Biochemist: The target is the ParB N-terminal domain-containing protein from Vibrio parahaemolyticus: MMKHYTLEQIDPRQLVLDERFQSRQTQLIGNKADRAASINSRQRQLKNILTSIENGNGIREPIEAYEIYGELYVVSGFHRTEACHVFLKDNPSKVLSVPVKVYRGYTEAEAYLDSLTKNIEHRTRYSLRSV

The starting antibody Fv, with its heavy chain (HC) and light chain (LC) each numbered sequentially, is: VH: DVQLQESGPSLVKPSQTLSLTCSVTGDSFAVNRGSWIRKFPGNRLEYMGYVDNGGITYYNPSLKSRISITRDTSKNQYYLDLNSVTTEDTATYYCANGAGIYWGQGTLVTVSA VL: DIVLTQSPATLSVTPGNSVSLSCRASQSISNKLHWYQQKSHESPRLLIKYASTLESGIPSRFRGRGRGTRFRLSINSVETEDFGMYFCQQSLRLPRTFGGGTKLEIK

The two are predicted to dock like this:
């Protein structure tokens, strides 16, 4: 049964990054990788996304977020959101809107379970790449 | 259920730092992003800024570098520090969740010599 | 900053009559406009989110409409508990900004 969402254009500053929805991804990177290498890889990813934004290409793949207590919690697209936050902090006069799949009327538990499903898929692809 | 409550001094002298605490009880998802809003005499509301669970902050540029918002997750609290206050900072201060659904009762802070 | 202009500043009404309050944005804010009620000595209370969505627990006599730059809050058959201040607030851009308010008072 597919969940219902709306595709919306959202100022990325309105998107909430919460480690509870990111914990499996963080554990994969932070706990088992060389911290220096992990930091450098993250910085390169952020630079690539920032360059795309600066060139006017924006964010192509929608971020996914759940509305919980009126806030939009990201469950997919953490790095894209983080890059947008960095860009807007460095460019406070600019307006940026990104495509977001917004899920409303779901519980915190449903959002958390969905985040685990998405993180497992990313973790599986990452593990296969490493083999 | 979620409850927010402001605490701190009701009177602050000019040039001092106004420091307030927001105490949160209930579901931590409700206040992942803790915000501060103030209401001046004459019913003008100003959004001051927020801090999220990861310590990421946003501050209204109108407050420049005078504002700091921090949190202590172990105490389920977040804080407002407003430096170098003047009488123009006299207002009722509210803490609220990021969406503006849950608000504290508000605390009047008067800045006076 | 996005400026929200509310009108009228004061609206006098006899209970049982219907009213409409206006909020105008200085630039398009899509549907990112929210309405709050604040009674004397109380905290703001969210009534309407995203221009037209009623917050849980809010009576159905409250209705919101609008998109872009022009928004209205309607109250059908005003009740005595409805008197107080009404603020619009936009959430498209930071800082979030509030309108100057409309005071709803008994005629």
């Amino acid at each position: 049964m597919m969940k219902h969402y709306t595709l919306e254009q959202i100022d990325p500053r309105q998107l909430v990054l919460d480690e509870r929805f990111q914990s499996r991804q963080t554990q994969l990177i932070g706990n088992k990788a060389d911290r220096a290498a992990s930091i450098n890889s993250r910085q390169r990813q952020l630079k690539n996304i920032l360059t795309s934004i600066e060139n006017g290409n924006g964010i192509r793949e929608p971020i996914e977020a759940y509305e919980i207590y009126g806030e939009l919690y990201v469950v997919s697209g953490f790095h894209r959101t983080e890059a947008c936050h960095v860009f807007l902090k460095d460019n406070p006069s600019k307006v940026l809107s990104v495509p977001v799949k917004v899920y409303r009327g779901y519980t915190e538990a449903e959002a958390y379970l969905d985040s685990l499903t998405k993180n497992i898929e990313h973790r599986t692809r990452y593990s296969l790449r490493s083999v | 259920d979620v409850q927010l409550q402001e605490s701190g001094p009701s009177l602050v002298k000019p040039s001092q730092t106004l420091s307030l605490t927001c105490s949160v009880t209930g579901d931590s998802f409700a206040v992942n992003r803790g915000s501060w809003i103030r209401k001046f005499p004459g019913n003008r509301l100003e959004y001051m800024g927020y801090v999220d669970n990861g310590g990421i902050t946003y501050y209204n540029p109108s407050l420049k570098s005078r504002i700091s918002i921090t949190r202590d997750t172990s105490k389920n609290q977040y804080y407002l520090d407003l430096n170098s206050v003047t009488t123009e900072d006299t207002a009722t201060y509210y803490c609220a969740n990021g969406a503006g659904i849950y608000w504290g009762q508000g605390t009047l802070v008067t800045v006076s010599a | 900053d996005i400026v929200l202009t509310q009108s009228p500043a004061t609206l006098s009404v006899t209970p049982g009559n219907s009213v409409s309050l206006s909020c105008r944005a200085s630039q398009s804010i899509s549907n990112k406009l929210h309405w709050y009620q604040q009674k004397s000595h109380e905290s703001p209370r969210l009534l309407i989110k995203y221009a037209s969505t009623l917050e849980s627990g809010i009576p159905s006599r409250f209705r919101g409409r609008g998109r872009g730059t022009r928004f209205r809050l309607s109250i059908n058959s005003v009740e005595t508990e409805d008197f107080g201040m009404y603020f619009c607030q936009q959430s498209l851009r930071l800082p979030r900004t509030f309108g100057g308010g409309t005071k709803l008072e008994i005629k």

Structural biologist: All structures and binding effects here are model predictions, so experiments might show something different.

Biochemist: What does HC A99K do in CDR-H3?

Structural biologist: It is predicted to impair binding. A small methyl gives way to a long, positive side chain, but neither design has a reliable placement on the target, so contacts cannot explain the decline.

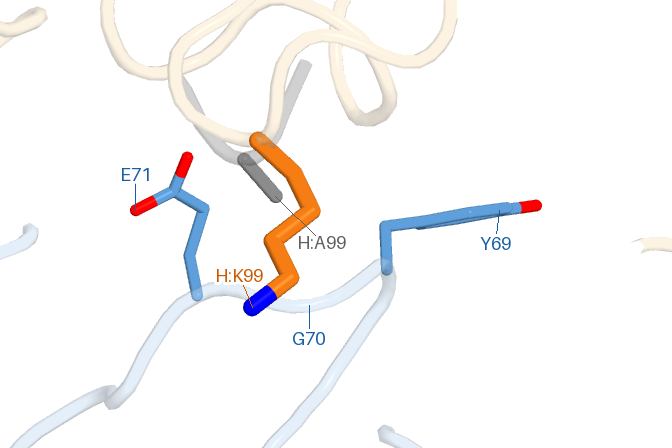
HC A99K near target Y69, G70 and E71, with the old side chain gray, the new one orange and target residues blue. Each close-up shows one of several predicted models, with close polar atoms joined by dashes; the description keeps to bonds found in a majority of the models.

Biochemist: And LC L92I, in CDR-L3?

Structural biologist: Predicted binding is about the same. Isoleucine moves the branch closer to the backbone and only grazes target D11 and Q14. The starting design remains the baseline.

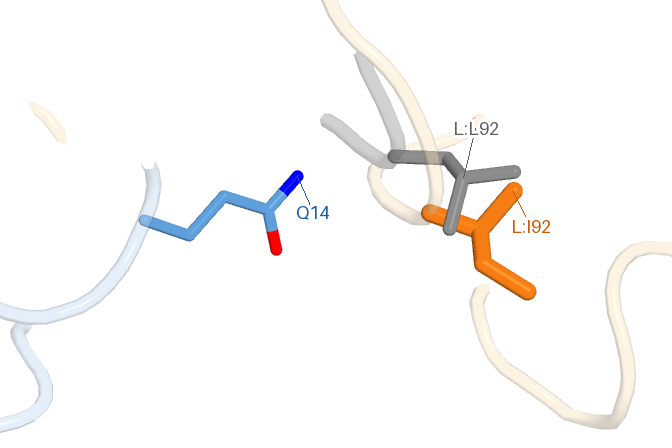
LC L92I beside target Q14.

Biochemist: What about LC L92M?

Structural biologist: That is also expected to make little difference. Methionine is more flexible than leucine, but the binding mode stays uncertain. Neither hydrophobic replacement offers an advantage here.

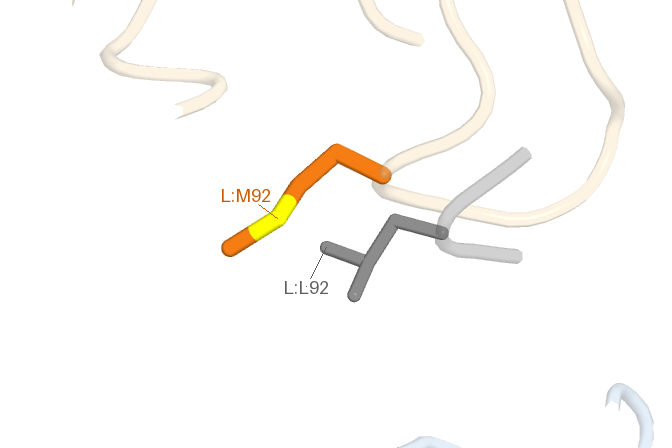
LC L92M, with no target residue close enough to draw.

Biochemist: Next door, how does LC R93F fare?

Structural biologist: It leaves predicted binding essentially unchanged. An aromatic ring replaces a positive charge, with no dependable contacts to compare before or after.

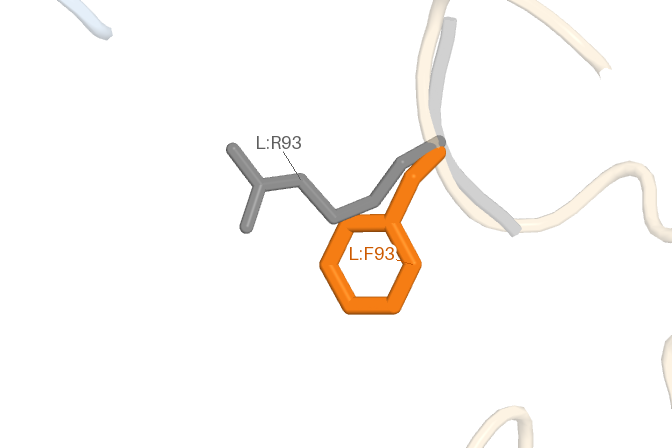
LC R93F, with the old binder laid onto the new pose and no target residue close enough to draw.

Biochemist: What happens with HC R33G in CDR-H1?

Structural biologist: This variant is a poorer predicted binder. Glycine removes the side chain and may loosen the loop, though that is conjecture while both placements are uncertain.

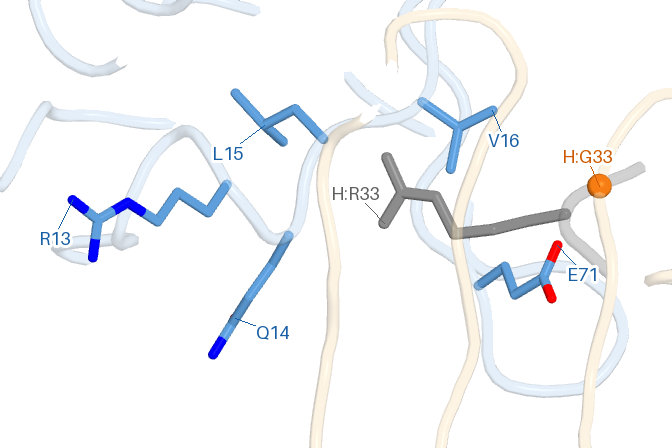
HC R33G near target R13, Q14, L15, V16 and E71.

Biochemist: And LC L94M in CDR-L3?

Structural biologist: It is predicted to improve binding, and becomes the baseline. With leucine there is no trustworthy pose, whereas M94 rests against target R13 and hydrogen bonds through its backbone to target D11. An unbranched, flexible side chain may fit better along the arginine's hydrocarbon stem.

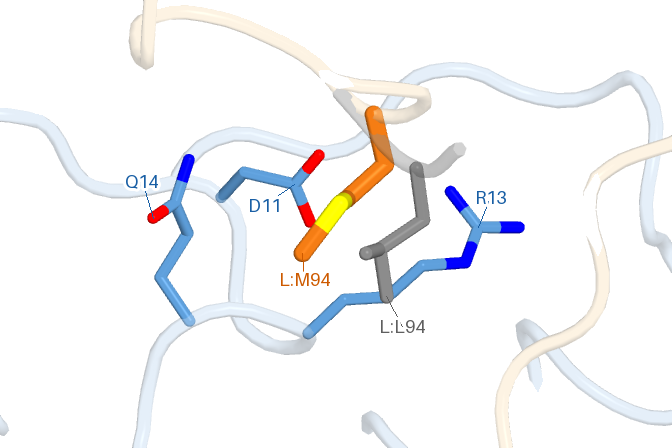
LC L94M with target D11, R13 and Q14.

Biochemist: On that background, what does HC I101F do in CDR-H3?

Structural biologist: It is predicted to stabilize the complex. Isoleucine touches target Y69, while phenylalanine lies against neighboring G70. Glycine leaves its backbone exposed, which plausibly suits a flat ring.

Elsewhere, LC Y50 trades hydrogen bonds to target E67 and R104 for packing on E67, LC M94 gains contact with target Q14, and HC A99 stops packing on target E71. The benefit may therefore involve a wider adjustment. F101 joins M94 in the baseline.

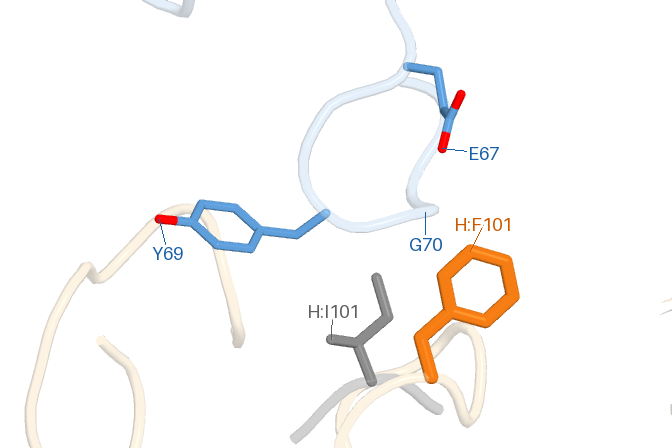
HC I101F with target E67, Y69 and G70.

Biochemist: How about HC A99R?

Structural biologist: That is expected to hurt badly. Alanine sits against target G70 and makes a backbone hydrogen bond to target E71. Arginine keeps both, adds a hydrogen bond to the G70 backbone and reaches target L72, so the contacts alone don't explain the drop. Since lysine also fares worse, I infer that a long, charged side chain is hard to accommodate here.

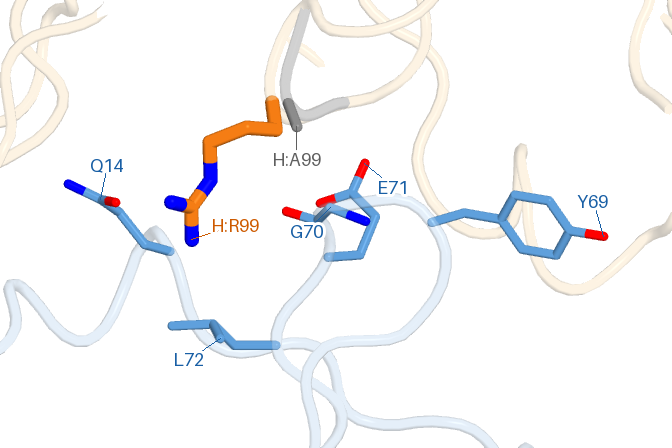
HC A99R with target Q14, Y69, G70, E71 and L72.

Biochemist: In CDR-H2, what comes of HC N53D?

Structural biologist: It is predicted to diminish binding. The neutral asparagine only brushes target D18 and R20, while aspartate puts a negative charge close to D18, making repulsion a likely cause. HC R33 also loses its hydrogen bond to the target L15 backbone. Its new salt bridge with target E71, and renewed packing of HC A99 there, apparently don't compensate.

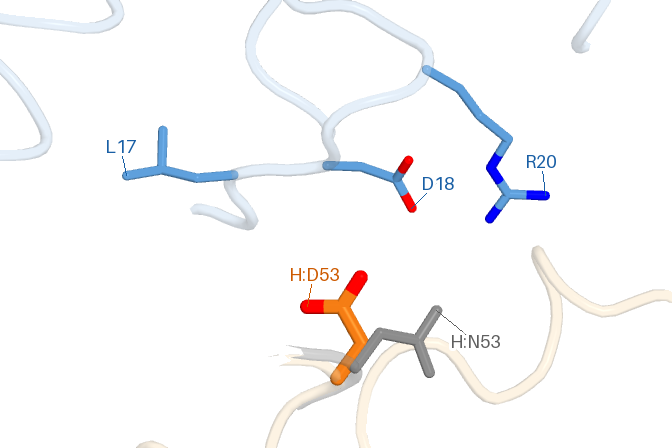
HC N53D near target L17, D18 and R20.

Biochemist: And HC R33Q?

Structural biologist: This variant is a better predicted binder. Arginine hydrogen bonds to the backbone of target R13 and L15 and leans on V16. Glutamine gives up the L15 bond, keeps the other two contacts, and adds a bond from its own backbone to target E71.

Nearby, HC S28 and N32 gain backbone hydrogen bonds to target R20 and E71, respectively, and HC F29 gains packing on target I68. Bonds from HC A99 to target E71 and from LC R96 to target Q14 disappear. A shorter, neutral side chain may let CDR-H1 settle while preserving contacts that glycine cannot offer. Q33 enters the baseline.

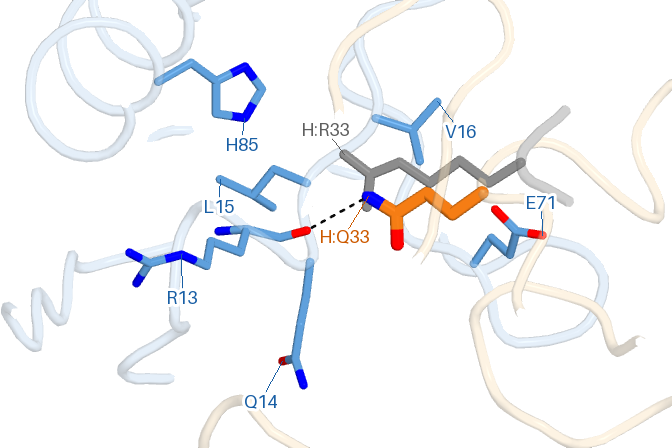
HC R33Q with target R13, Q14, L15, V16, E71 and H85.

Biochemist: What does LC S91I do in CDR-L3?

Structural biologist: Predicted binding hardly moves. Both residues hydrogen bond to target Q14 through their backbone, which may explain the tolerance. HC F101 gains contact with target Y69, LC R96 regains its bond to target Q14, and LC R93 takes over from M94 against target D11, with no net benefit. Serine stays.

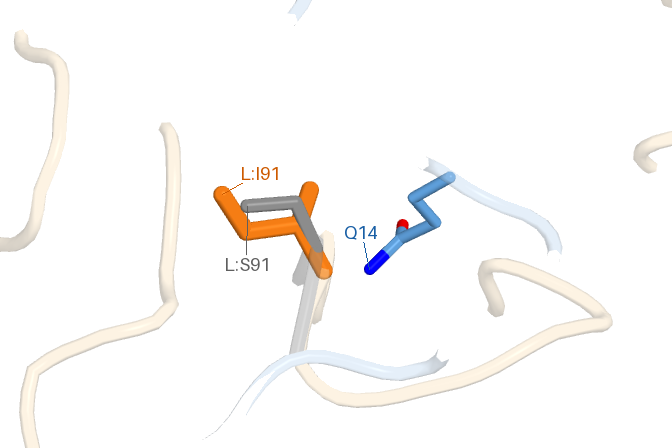
LC S91I beside target Q14.

Biochemist: And LC R96Y, in the same loop?

Structural biologist: It is predicted to destabilize the complex. Arginine scarcely reaches target Q14, whereas tyrosine presses against it, and the LC L92 backbone gains a bond to it. However, LC M94 loses its packing on target D11 and Q14, and HC A99 loses target G70. The ring seems to make its contact at its neighbors' expense.

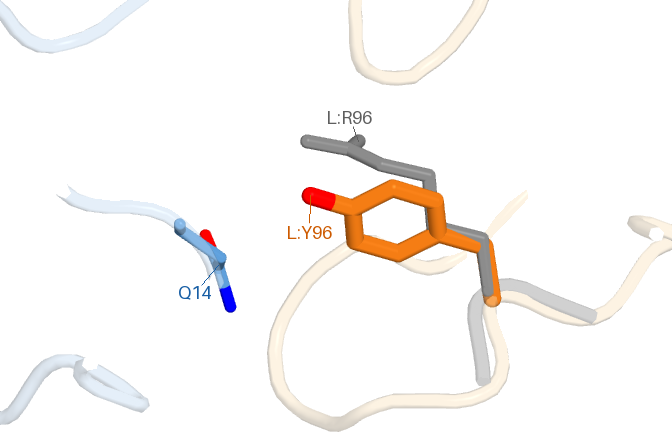
LC R96Y beside target Q14.

Biochemist: How does HC S28Q fare in CDR-H1?

Structural biologist: It is predicted to impair binding severely. Serine hydrogen bonds to target R20 through both its hydroxyl and its backbone, while glutamine keeps no persistent target contact. Although polar, it is probably too long to reproduce that geometry.

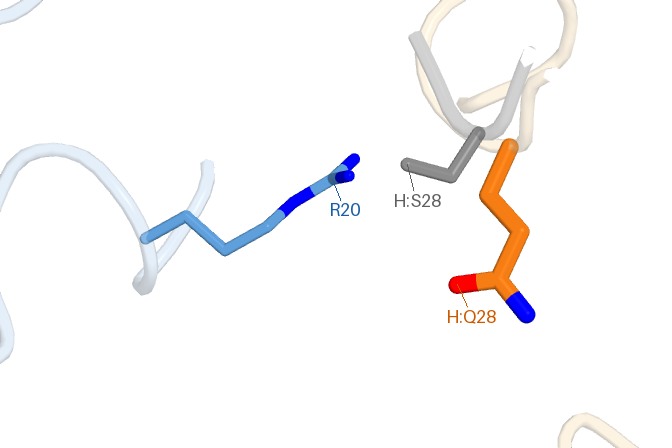
HC S28Q near target R20.

Biochemist: What about HC A30G?

Structural biologist: That substitution is expected to hurt. Alanine's methyl rests on target Y69. Glycine loses this and forms a backbone hydrogen bond to target Y73, while HC F29 loses its own bond to Y73 and HC G98 its bond to target E71. The methyl probably both covers the tyrosine and helps hold the loop in register.

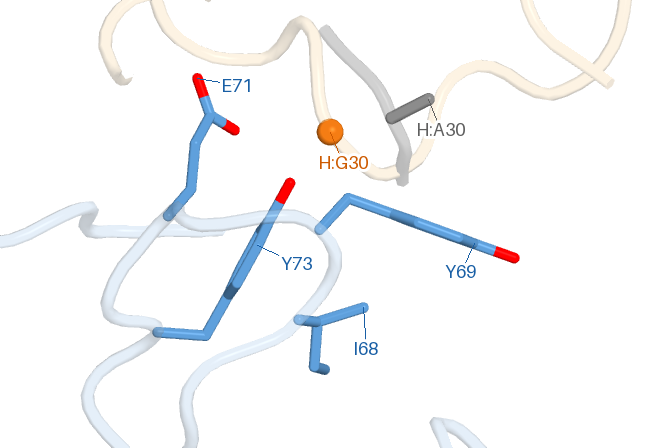
HC A30G with target I68, Y69, E71 and Y73.

Biochemist: And HC D27Y?

Structural biologist: It is a far poorer predicted binder. Aspartate packs against target Y69 and hydrogen bonds to it, despite lying near the negative target E108. Tyrosine removes that like-charge pairing, but the antibody no longer has a well-defined placement. The compact hydrogen bond acceptor may be hard to replace with a bulky ring.

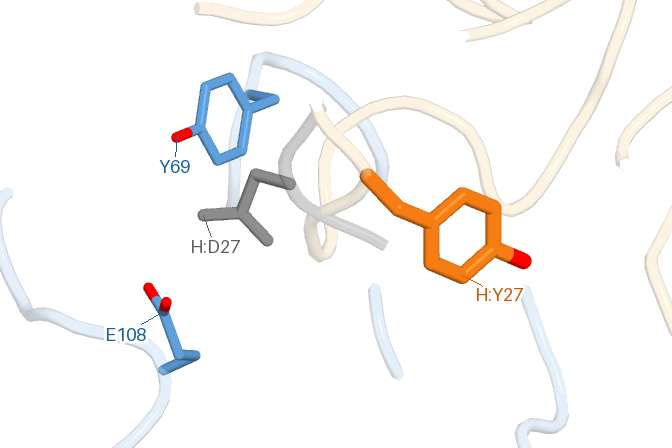
HC D27Y, laid onto the earlier design's pose, with target Y69 and E108.

Biochemist: What does HC S28L do?

Structural biologist: It is predicted to diminish binding, though less than glutamine does. Leucine likewise loses both bonds to target R20 and makes no lasting contact. With a polar and a nonpolar replacement both worse, serine's small size and hydroxyl appear to matter.

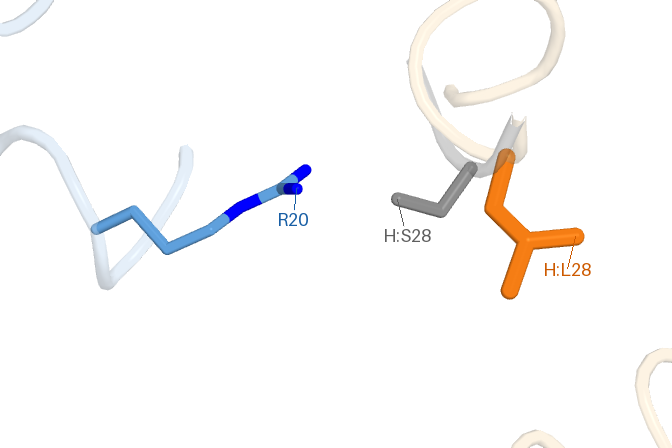
HC S28L near target R20.

Biochemist: Which design is best overall?

Structural biologist: The one carrying LC L94M + HC I101F + HC R33Q, a far better predicted binder than the start, with a confidently modelled interface: VH: DVQLQESGPSLVKPSQTLSLTCSVTGDSFAVNQGSWIRKFPGNRLEYMGYVDNGGITYYNPSLKSRISITRDTSKNQYYLDLNSVTTEDTATYYCANGAGFYWGQGTLVTVSA VL: DIVLTQSPATLSVTPGNSVSLSCRASQSISNKLHWYQQKSHESPRLLIKYASTLESGIPSRFRGRGRGTRFRLSINSVETEDFGMYFCQQSLRMPRTFGGGTKLEIK

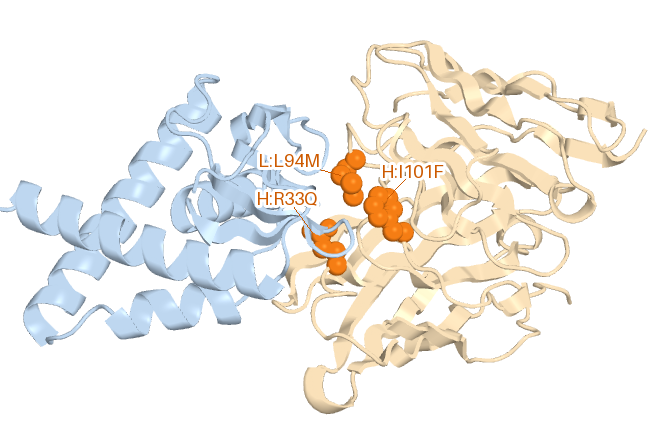
The whole final complex, with the target pale blue, the binder pale orange and side chains that differ from the start as orange spheres.

Biochemist: So what does this target want from a binder?

Structural biologist: The predictions favor a closely fitted CDR-H1, with compact, polar HC D27 and S28 at target Y69 and R20, the HC A30 methyl on Y69, and neutral HC Q33 at target R13 and V16. HC F29 packs among target R20, F21, I68, Y69, Y73 and E108, and HC N32 bonds to target D18 and E71, although no variant tests either position.

Against target G70, they favor small HC A99 and aromatic HC F101. Against target D11, R13 and Q14, they favor flexible, hydrophobic LC M94. LC K32 adds a salt bridge to target E8 and LC Y50 a hydrogen bond to target E67, while LC 91 to 93 tolerate the substitutions tried.

They disfavor larger side chains at HC 27 and 28, glycine at HC 30 or 33, long positive residues at HC 99, a negative charge beside target D18, and tyrosine at LC 96.